# Substitutions in a nanobody against a phage tail terminator-like protein

The target is a phage tail terminator-like protein from Snodgrassella, possibly a single domain of it: MLFNHISNALEQRLAALPNAPPVYYDNQVPEIPPKGAFFIAKNLPKPTIIDTLDATEIYSGIFSINVYTPAGTGRAMAENYADALHGFFFNKRFNGLLTSTVSCSQGMTTATHYMVNVSIRYQTITE

The starting binder is a nanobody (VHH): QVQLQESGGGLVQAGGSLRLSCAASGQTFSLNTMGWFRQAPGKEREFVALIILIFGEAYYADSVQGRFTISRDNAETTVYLQMNSLKPEDTAVYYCAASLNFFFGDPEDYDYWGQGTQVTVSS

Structure prediction before any mutation:
Amino acid sequence: MLFNHISNALEQRLAALPNAPPVYYDNQVPEIPPKGAFFIAKNLPKPTIIDTLDATEIYSGIFSINVYTPAGTGRAMAENYADALHGFFFNKRFNGLLTSTVSCSQGMTTATHYMVNVSIRYQTITE
Amino acid sequence: QVQLQESGGGLVQAGGSLRLSCAASGQTFSLNTMGWFRQAPGKEREFVALIILIFGEAYYADSVQGRFTISRDNAETTVYLQMNSLKPEDTAVYYCAASLNFFFGDPEDYDYWGQGTQVTVSS
């Protein structure tokens, strides 16, 4: 499984999340934060190398999603998005990946938004 | 894969200011968070400040809120800690840290660390 395939699989699944706000990836982030809710998603591969030589290569990492919601009334909205992401990714198998655990950081207030990070641990699946 | 180099520590009188720098090198494009921790003699390492590298969002420990400012120079992947109104209790070794993901003040979640720089605040 190629690294580009891993990122595409993660991003395609996130794009299918019902009622998601706009999602931005890596180098596509606008210079100024959008006013409404939005996600910023990033694939963070671990530097894990295969521990066998018999073609059972296992790649793992974190799919990191920063959830931004408007300040003021955004805490509940951010928690709802985090719950939705948890349900959508916890212990799921798709496109050659297992997304196992999902964690959510405590929140941070910016000038215009409330933000939490949702971290999704993944690994490739050997048949 | 990422190396962190702190500078700017030293001896300063109470009420004075210092500016710490942390230069990151290597595969810095993968970093999500950079921050500062400190460790006084006989104490555990404690969180001081962090910056989320996208949009430059900053968070501070309560003990330094309003006195310290973290900032970033995107062109060089260098993070600064401006320390104003320094107190003797700020005396510690200050460590730069970086993470591939967003993490709060838990040192176990940071992937890369500098060697530390001594800050001593005399009364």

Residues are numbered sequentially along each chain, without antibody numbering conventions. All structures and binding outcomes here are predictions, with no experimental measurements behind them.

The site spans several target strands and the loops around residues 29–34 and 105–110. In the starting model, the binder's CDR1 reaches target K42. From CDR2, F55 lies against target V29, P33, F38, I40 and Y68, while I52 and Y59 touch target M108. From CDR3, L100 and N101 meet target L44, N101 also hydrogen bonds to the strands, and F102 and F104 lie by target residues 105–108. Each trial is compared with the working design, the best one so far.

Trial 1. F55W/Y59H, both in CDR2, improves predicted binding. W55 keeps the contacts of F55, extends to target I32 and P34, and hydrogen bonds to the backbone of target P30. H59 rests on target M108 as the tyrosine did, and binder E57 loses its hydrogen bond to target Y68. Tryptophan offers a broader ring and an NH donor, which plausibly suit a proline-rich loop with available backbone carbonyls, although the trial cannot separate the two substitutions. Both enter the working design.

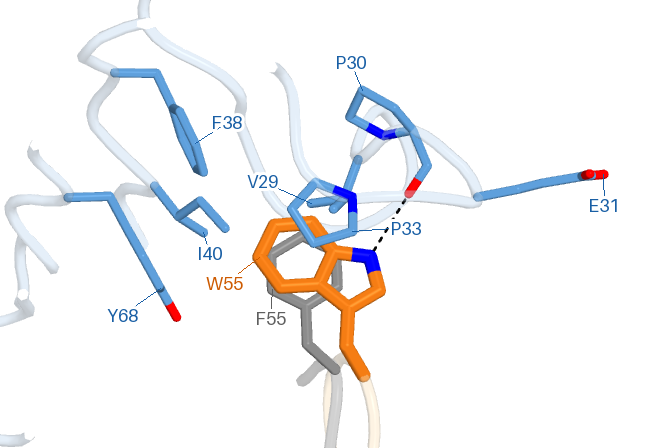
F55W beside target V29, P30, E31, P33, F38, I40 and Y68, with the old side chain in gray, the new one in orange and target residues in blue. Only one of the repeated predictions is pictured each time, with dashes for its possible hydrogen bonds; the description keeps to bonds found in a majority of the models.

Trial 2. F102R, in CDR3, is predicted to bind far worse. In the working design, F102 lies against target N66, M115 and N117; with arginine, no reliable bound arrangement emerges. A flat, nonpolar ring can cover this uncharged patch, whereas arginine probably brings a charge that is costly to bury there. F102 stays.

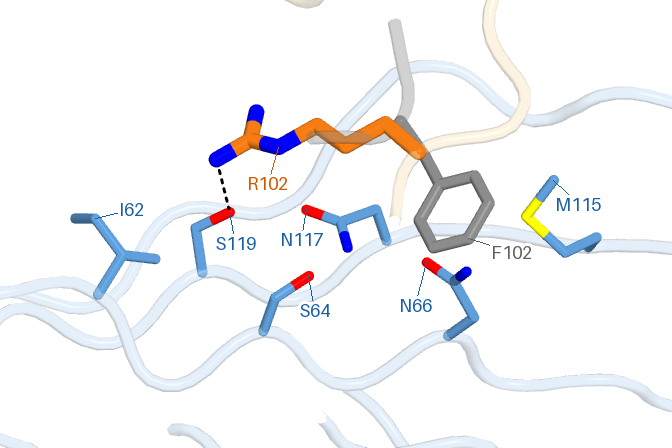
F102R with target I62, S64, N66, M115, N117 and S119.

Trial 3. N101G/F102R, in CDR3, underperforms badly in silico, and the model cannot place the binder with confidence. Besides replacing the ring at 102, it removes the N101 side chain, which touches target L44 and hydrogen bonds to target S64, N117 and S119. Since F102R alone already causes a large drop, this result says little about the glycine. Neither substitution is kept.

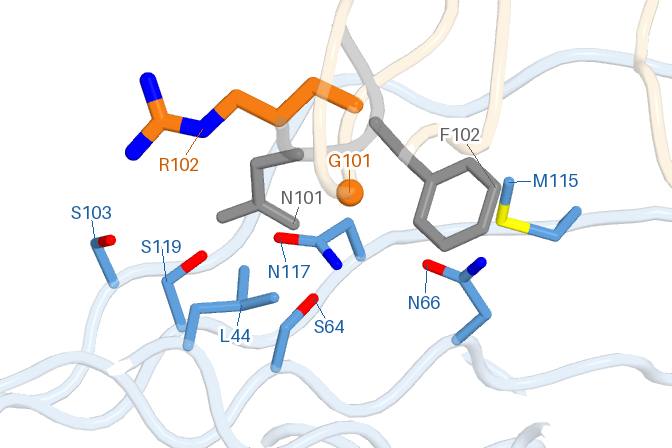
N101G/F102R with target L44, S64, N66, M115, N117 and S119.

Trial 4. With N32D in CDR1, predicted binding is improved. N32 only grazes target K42, but D32 forms a salt bridge with it and a hydrogen bond to target N66. The binder's backbone hydrogen bond to K42 also shifts from S30 to L100. Aspartate is nearly the same size as asparagine, so the gain likely comes from placing a negative charge beside the lysine. D32 joins the working design.

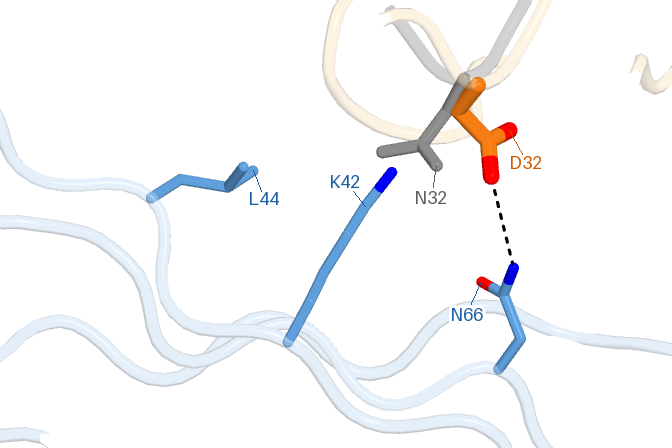
N32D with target K42, L44 and N66.

Trial 5. N101G on its own is predicted to weaken binding sharply, leaving the binder's position uncertain. An asparagine amide can both donate and accept hydrogen bonds, a good match for target S64, N117 and S119. Glycine has no side chain to make those bonds or to touch target L44, and it may also loosen CDR3. N101 is retained.

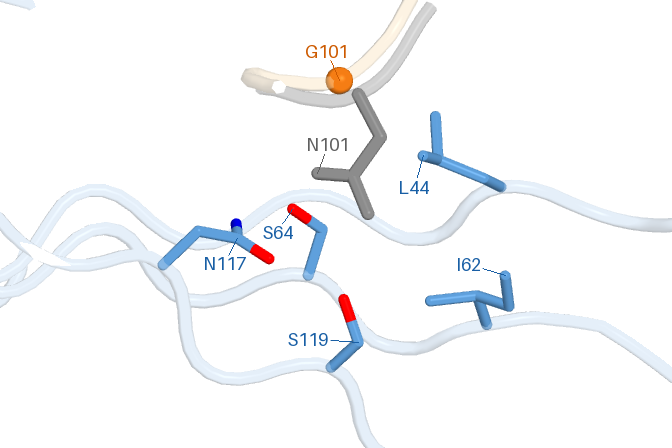
N101G with target L44, I62, S64, N117 and S119.

Trial 6. F104N, in CDR3, is far inferior by the score and yields no dependable model of the complex. F104 lies across target Q106, G107 and M108. Because glycine lacks a side chain, a ring can settle close to the backbone there, and the smaller, polar asparagine probably cannot cover the same surface. F104 stays.

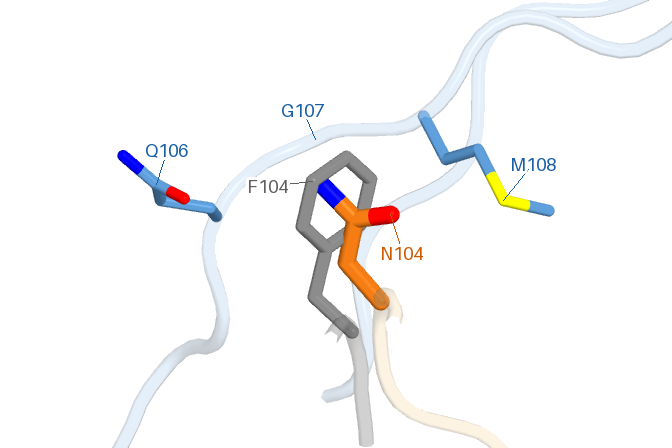
F104N with target Q106, G107 and M108.

Trial 7. D32S reduces predicted binding. S32 hydrogen bonds to target K42, and the backbone of binder S30 regains its bond to that lysine, but the salt bridge and the bond to target N66 are gone. Aspartate has now outperformed both asparagine and serine, which suggests that a neutral polar group cannot fully replace the charge. The working design keeps D32.

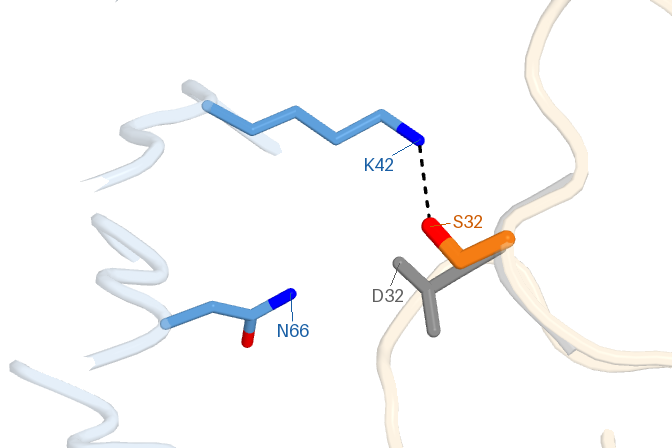
D32S with target K42 and N66.

Trial 8. F102R, now in a design carrying D32, is again predicted to bind much worse, with no trustworthy placement on the target. The ring it replaces sits against target S105, M108, M115 and N117. The two methionines make good partners for an aromatic ring, and none of these residues offers arginine an opposite charge. The substitution is dropped.

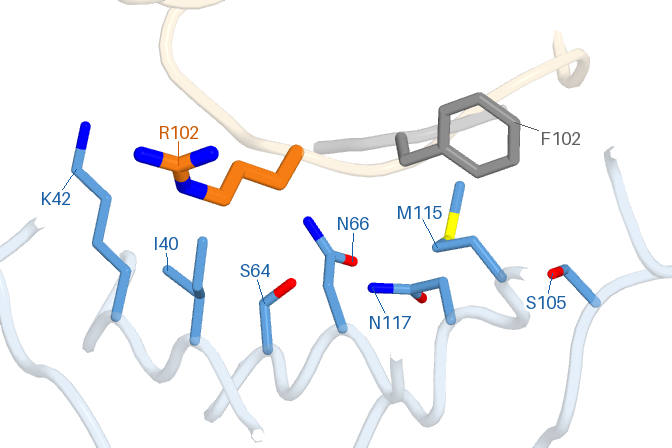
F102R with target I40, K42, S64, N66, S105, M115 and N117.

Trial 9. For F102R/F103I, in CDR3, predicted binding is greatly reduced and the bound arrangement is unresolved. Unlike its neighbor F102, F103 has no consistent contact with the target. Arginine at 102 is enough to account for the loss, so the effect of isoleucine cannot be read from this pair. The working design is unchanged.

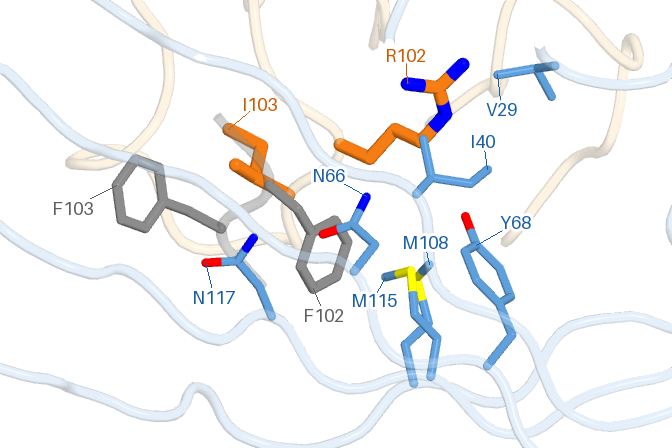
F102R/F103I with target V29, I40, N66, Y68, M108, M115 and N117.

Trial 10. N101S/F104T underperforms by a wide margin in silico, again without a credible docked model. Serine can hydrogen bond, but it is shorter than asparagine and may not span target S64, N117 and S119. Threonine offers much less surface than phenylalanine to target Q106, G107 and M108. Either change or both could be responsible, and neither is carried forward.

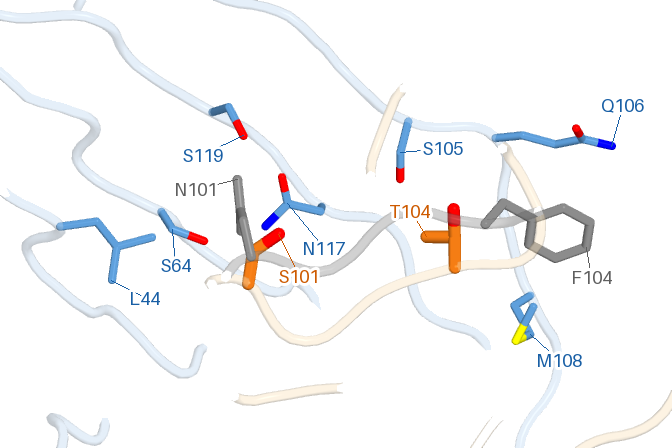
N101S/F104T with target L44, S64, S105, Q106, M108, N117 and S119.

Trial 11. I52Y/N101L, in CDR2 and CDR3, is predicted to weaken binding greatly. Y52 touches target M108 as isoleucine did. L101 still meets target L44 but cannot make the hydrogen bonds to target S64, N117 and S119. Elsewhere, the binder loses the D32 salt bridge and the L50 contact with target M108, while gaining hydrogen bonds from the S30 backbone to target K42 and from E57 to the target A111 backbone. Together with trial 5, this suggests that position 101 needs its polar amide, though Y52 may share in the loss. Both are discarded.

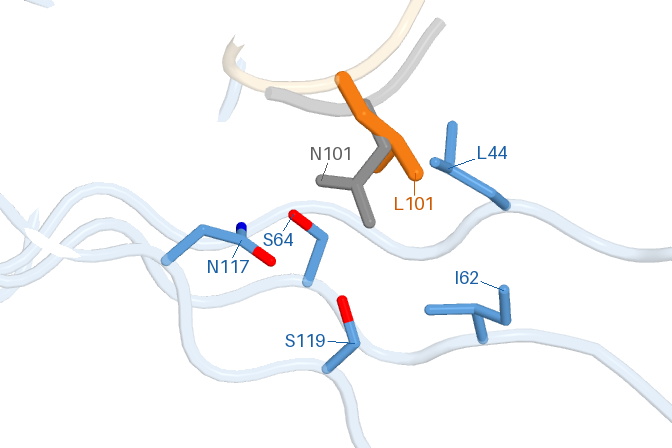
N101L with target L44, I62, S64, N117 and S119.

Trial 12. I52Y/W55F, in CDR2, is predicted to bind worse. Y52 reaches target M115 as well as M108, but binder L50 loses contact with M108, and binder I54 trades target V29 for I40. F55 fills much of the site that W55 occupied, yet it misses target P34 and cannot form the hydrogen bonds that W55 makes here to the backbone of target P30 and E31. This agrees with trial 1 in pointing to tryptophan, although neither trial isolates it. I52 and W55 remain.

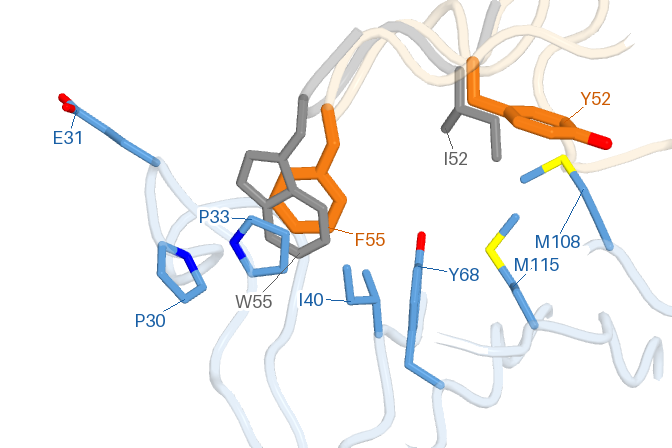
I52Y/W55F with target P30, E31, P33, I40, Y68, M108 and M115.

Trial 13. With S30G/L100V, in CDR1 and CDR3, predicted binding falls steeply and the binder has no well-defined position. S30 makes only marginal contact with target K42, whereas L100 hydrogen bonds to K42 through its backbone and rests against target L44. The shorter, branched valine may fall short of L44 or distort CDR3, and glycine may make CDR1 more flexible. Their effects cannot be separated, and neither is kept.

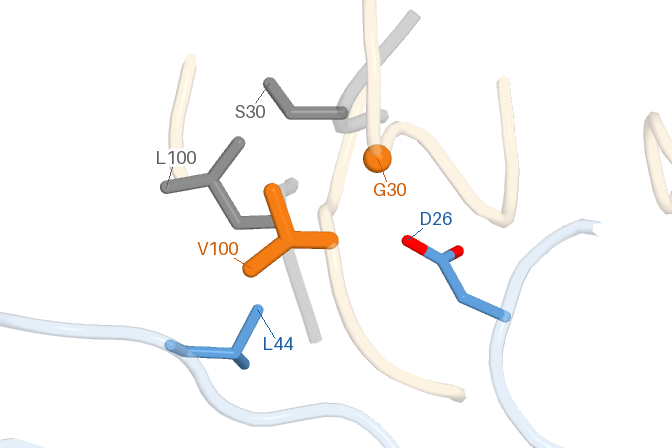
S30G/L100V with target D26 and L44.

Trial 14. F103I alone is predicted to bind better. Neither side chain makes a persistent contact with the target, so the contacts do not explain the gain; an effect on the shape of CDR3 is one possibility. The result also shows that the drop in trial 9 hid a substitution that is favorable on its own. I103 enters the working design.

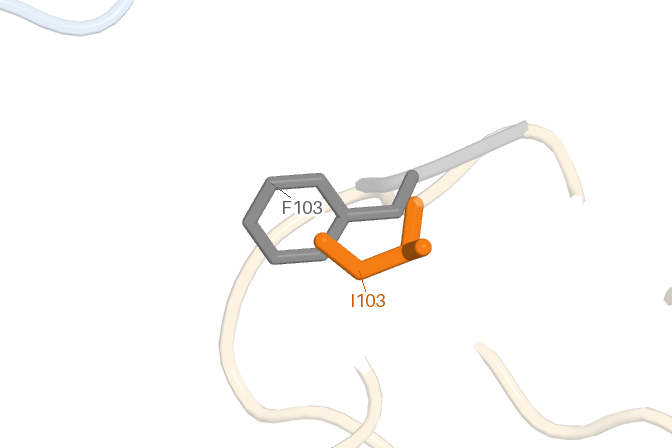
F103I, with no target residue near enough to be drawn.

Trial 15. N101G, now alongside I103, is far inferior by the score. As in trial 5, it removes the hydrogen bonds to target S64, N117 and S119 and the contact with target L44, and no convincing complex is modelled. The gain at 103 does not appear to relax the need for asparagine, and N101 stays.

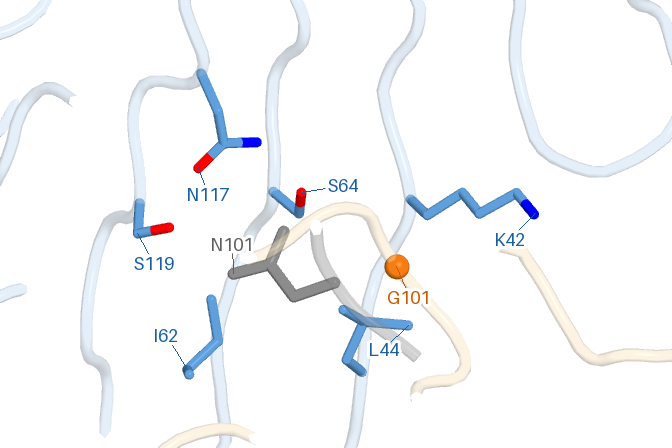
N101G with target K42, L44, I62, S64, N117 and S119.

The best design overall comes from trial 14 and carries N32D/F55W/Y59H/F103I. It is predicted to bind far better than the starting nanobody, with moderate confidence in the modelled interface. Its sequence is: QVQLQESGGGLVQAGGSLRLSCAASGQTFSLDTMGWFRQAPGKEREFVALIILIWGEAHYADSVQGRFTISRDNAETTVYLQMNSLKPEDTAVYYCAASLNFIFGDPEDYDYWGQGTQVTVSS

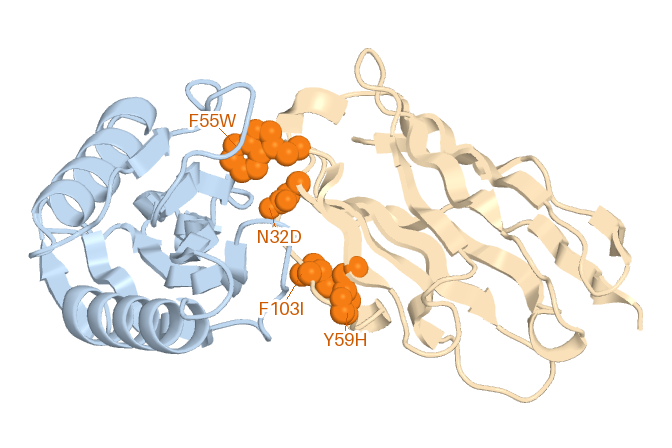
The whole final complex, with the target in pale blue, the binder in pale orange and the side chains that differ from the start as orange spheres.

The predictions favor a binder that pairs a polar center with aromatic contacts around it. In CDR3, they favor asparagine at 101 facing target S64, N117 and S119, phenylalanine at 102 against target M108 and M115, and phenylalanine at 104 over target residues 106–108. In CDR1, they favor aspartate at 32 near target K42 and N66, although the final model shows only the N66 hydrogen bond, so the salt bridge is less certain. In CDR2, they point to tryptophan at 55, lying against target residues 29–34, F38, I40 and Y68 and donating a hydrogen bond to the loop backbone.

Isoleucine is favored over phenylalanine at 103 for reasons the contacts do not reveal. Support for L100 against target L44, and for I52 and H59 against target M108, is weaker because these positions were changed only in pairs. The predictions argue against arginine at 102, small polar side chains at 104, replacing the amide at 101 and giving up the negative charge at 32.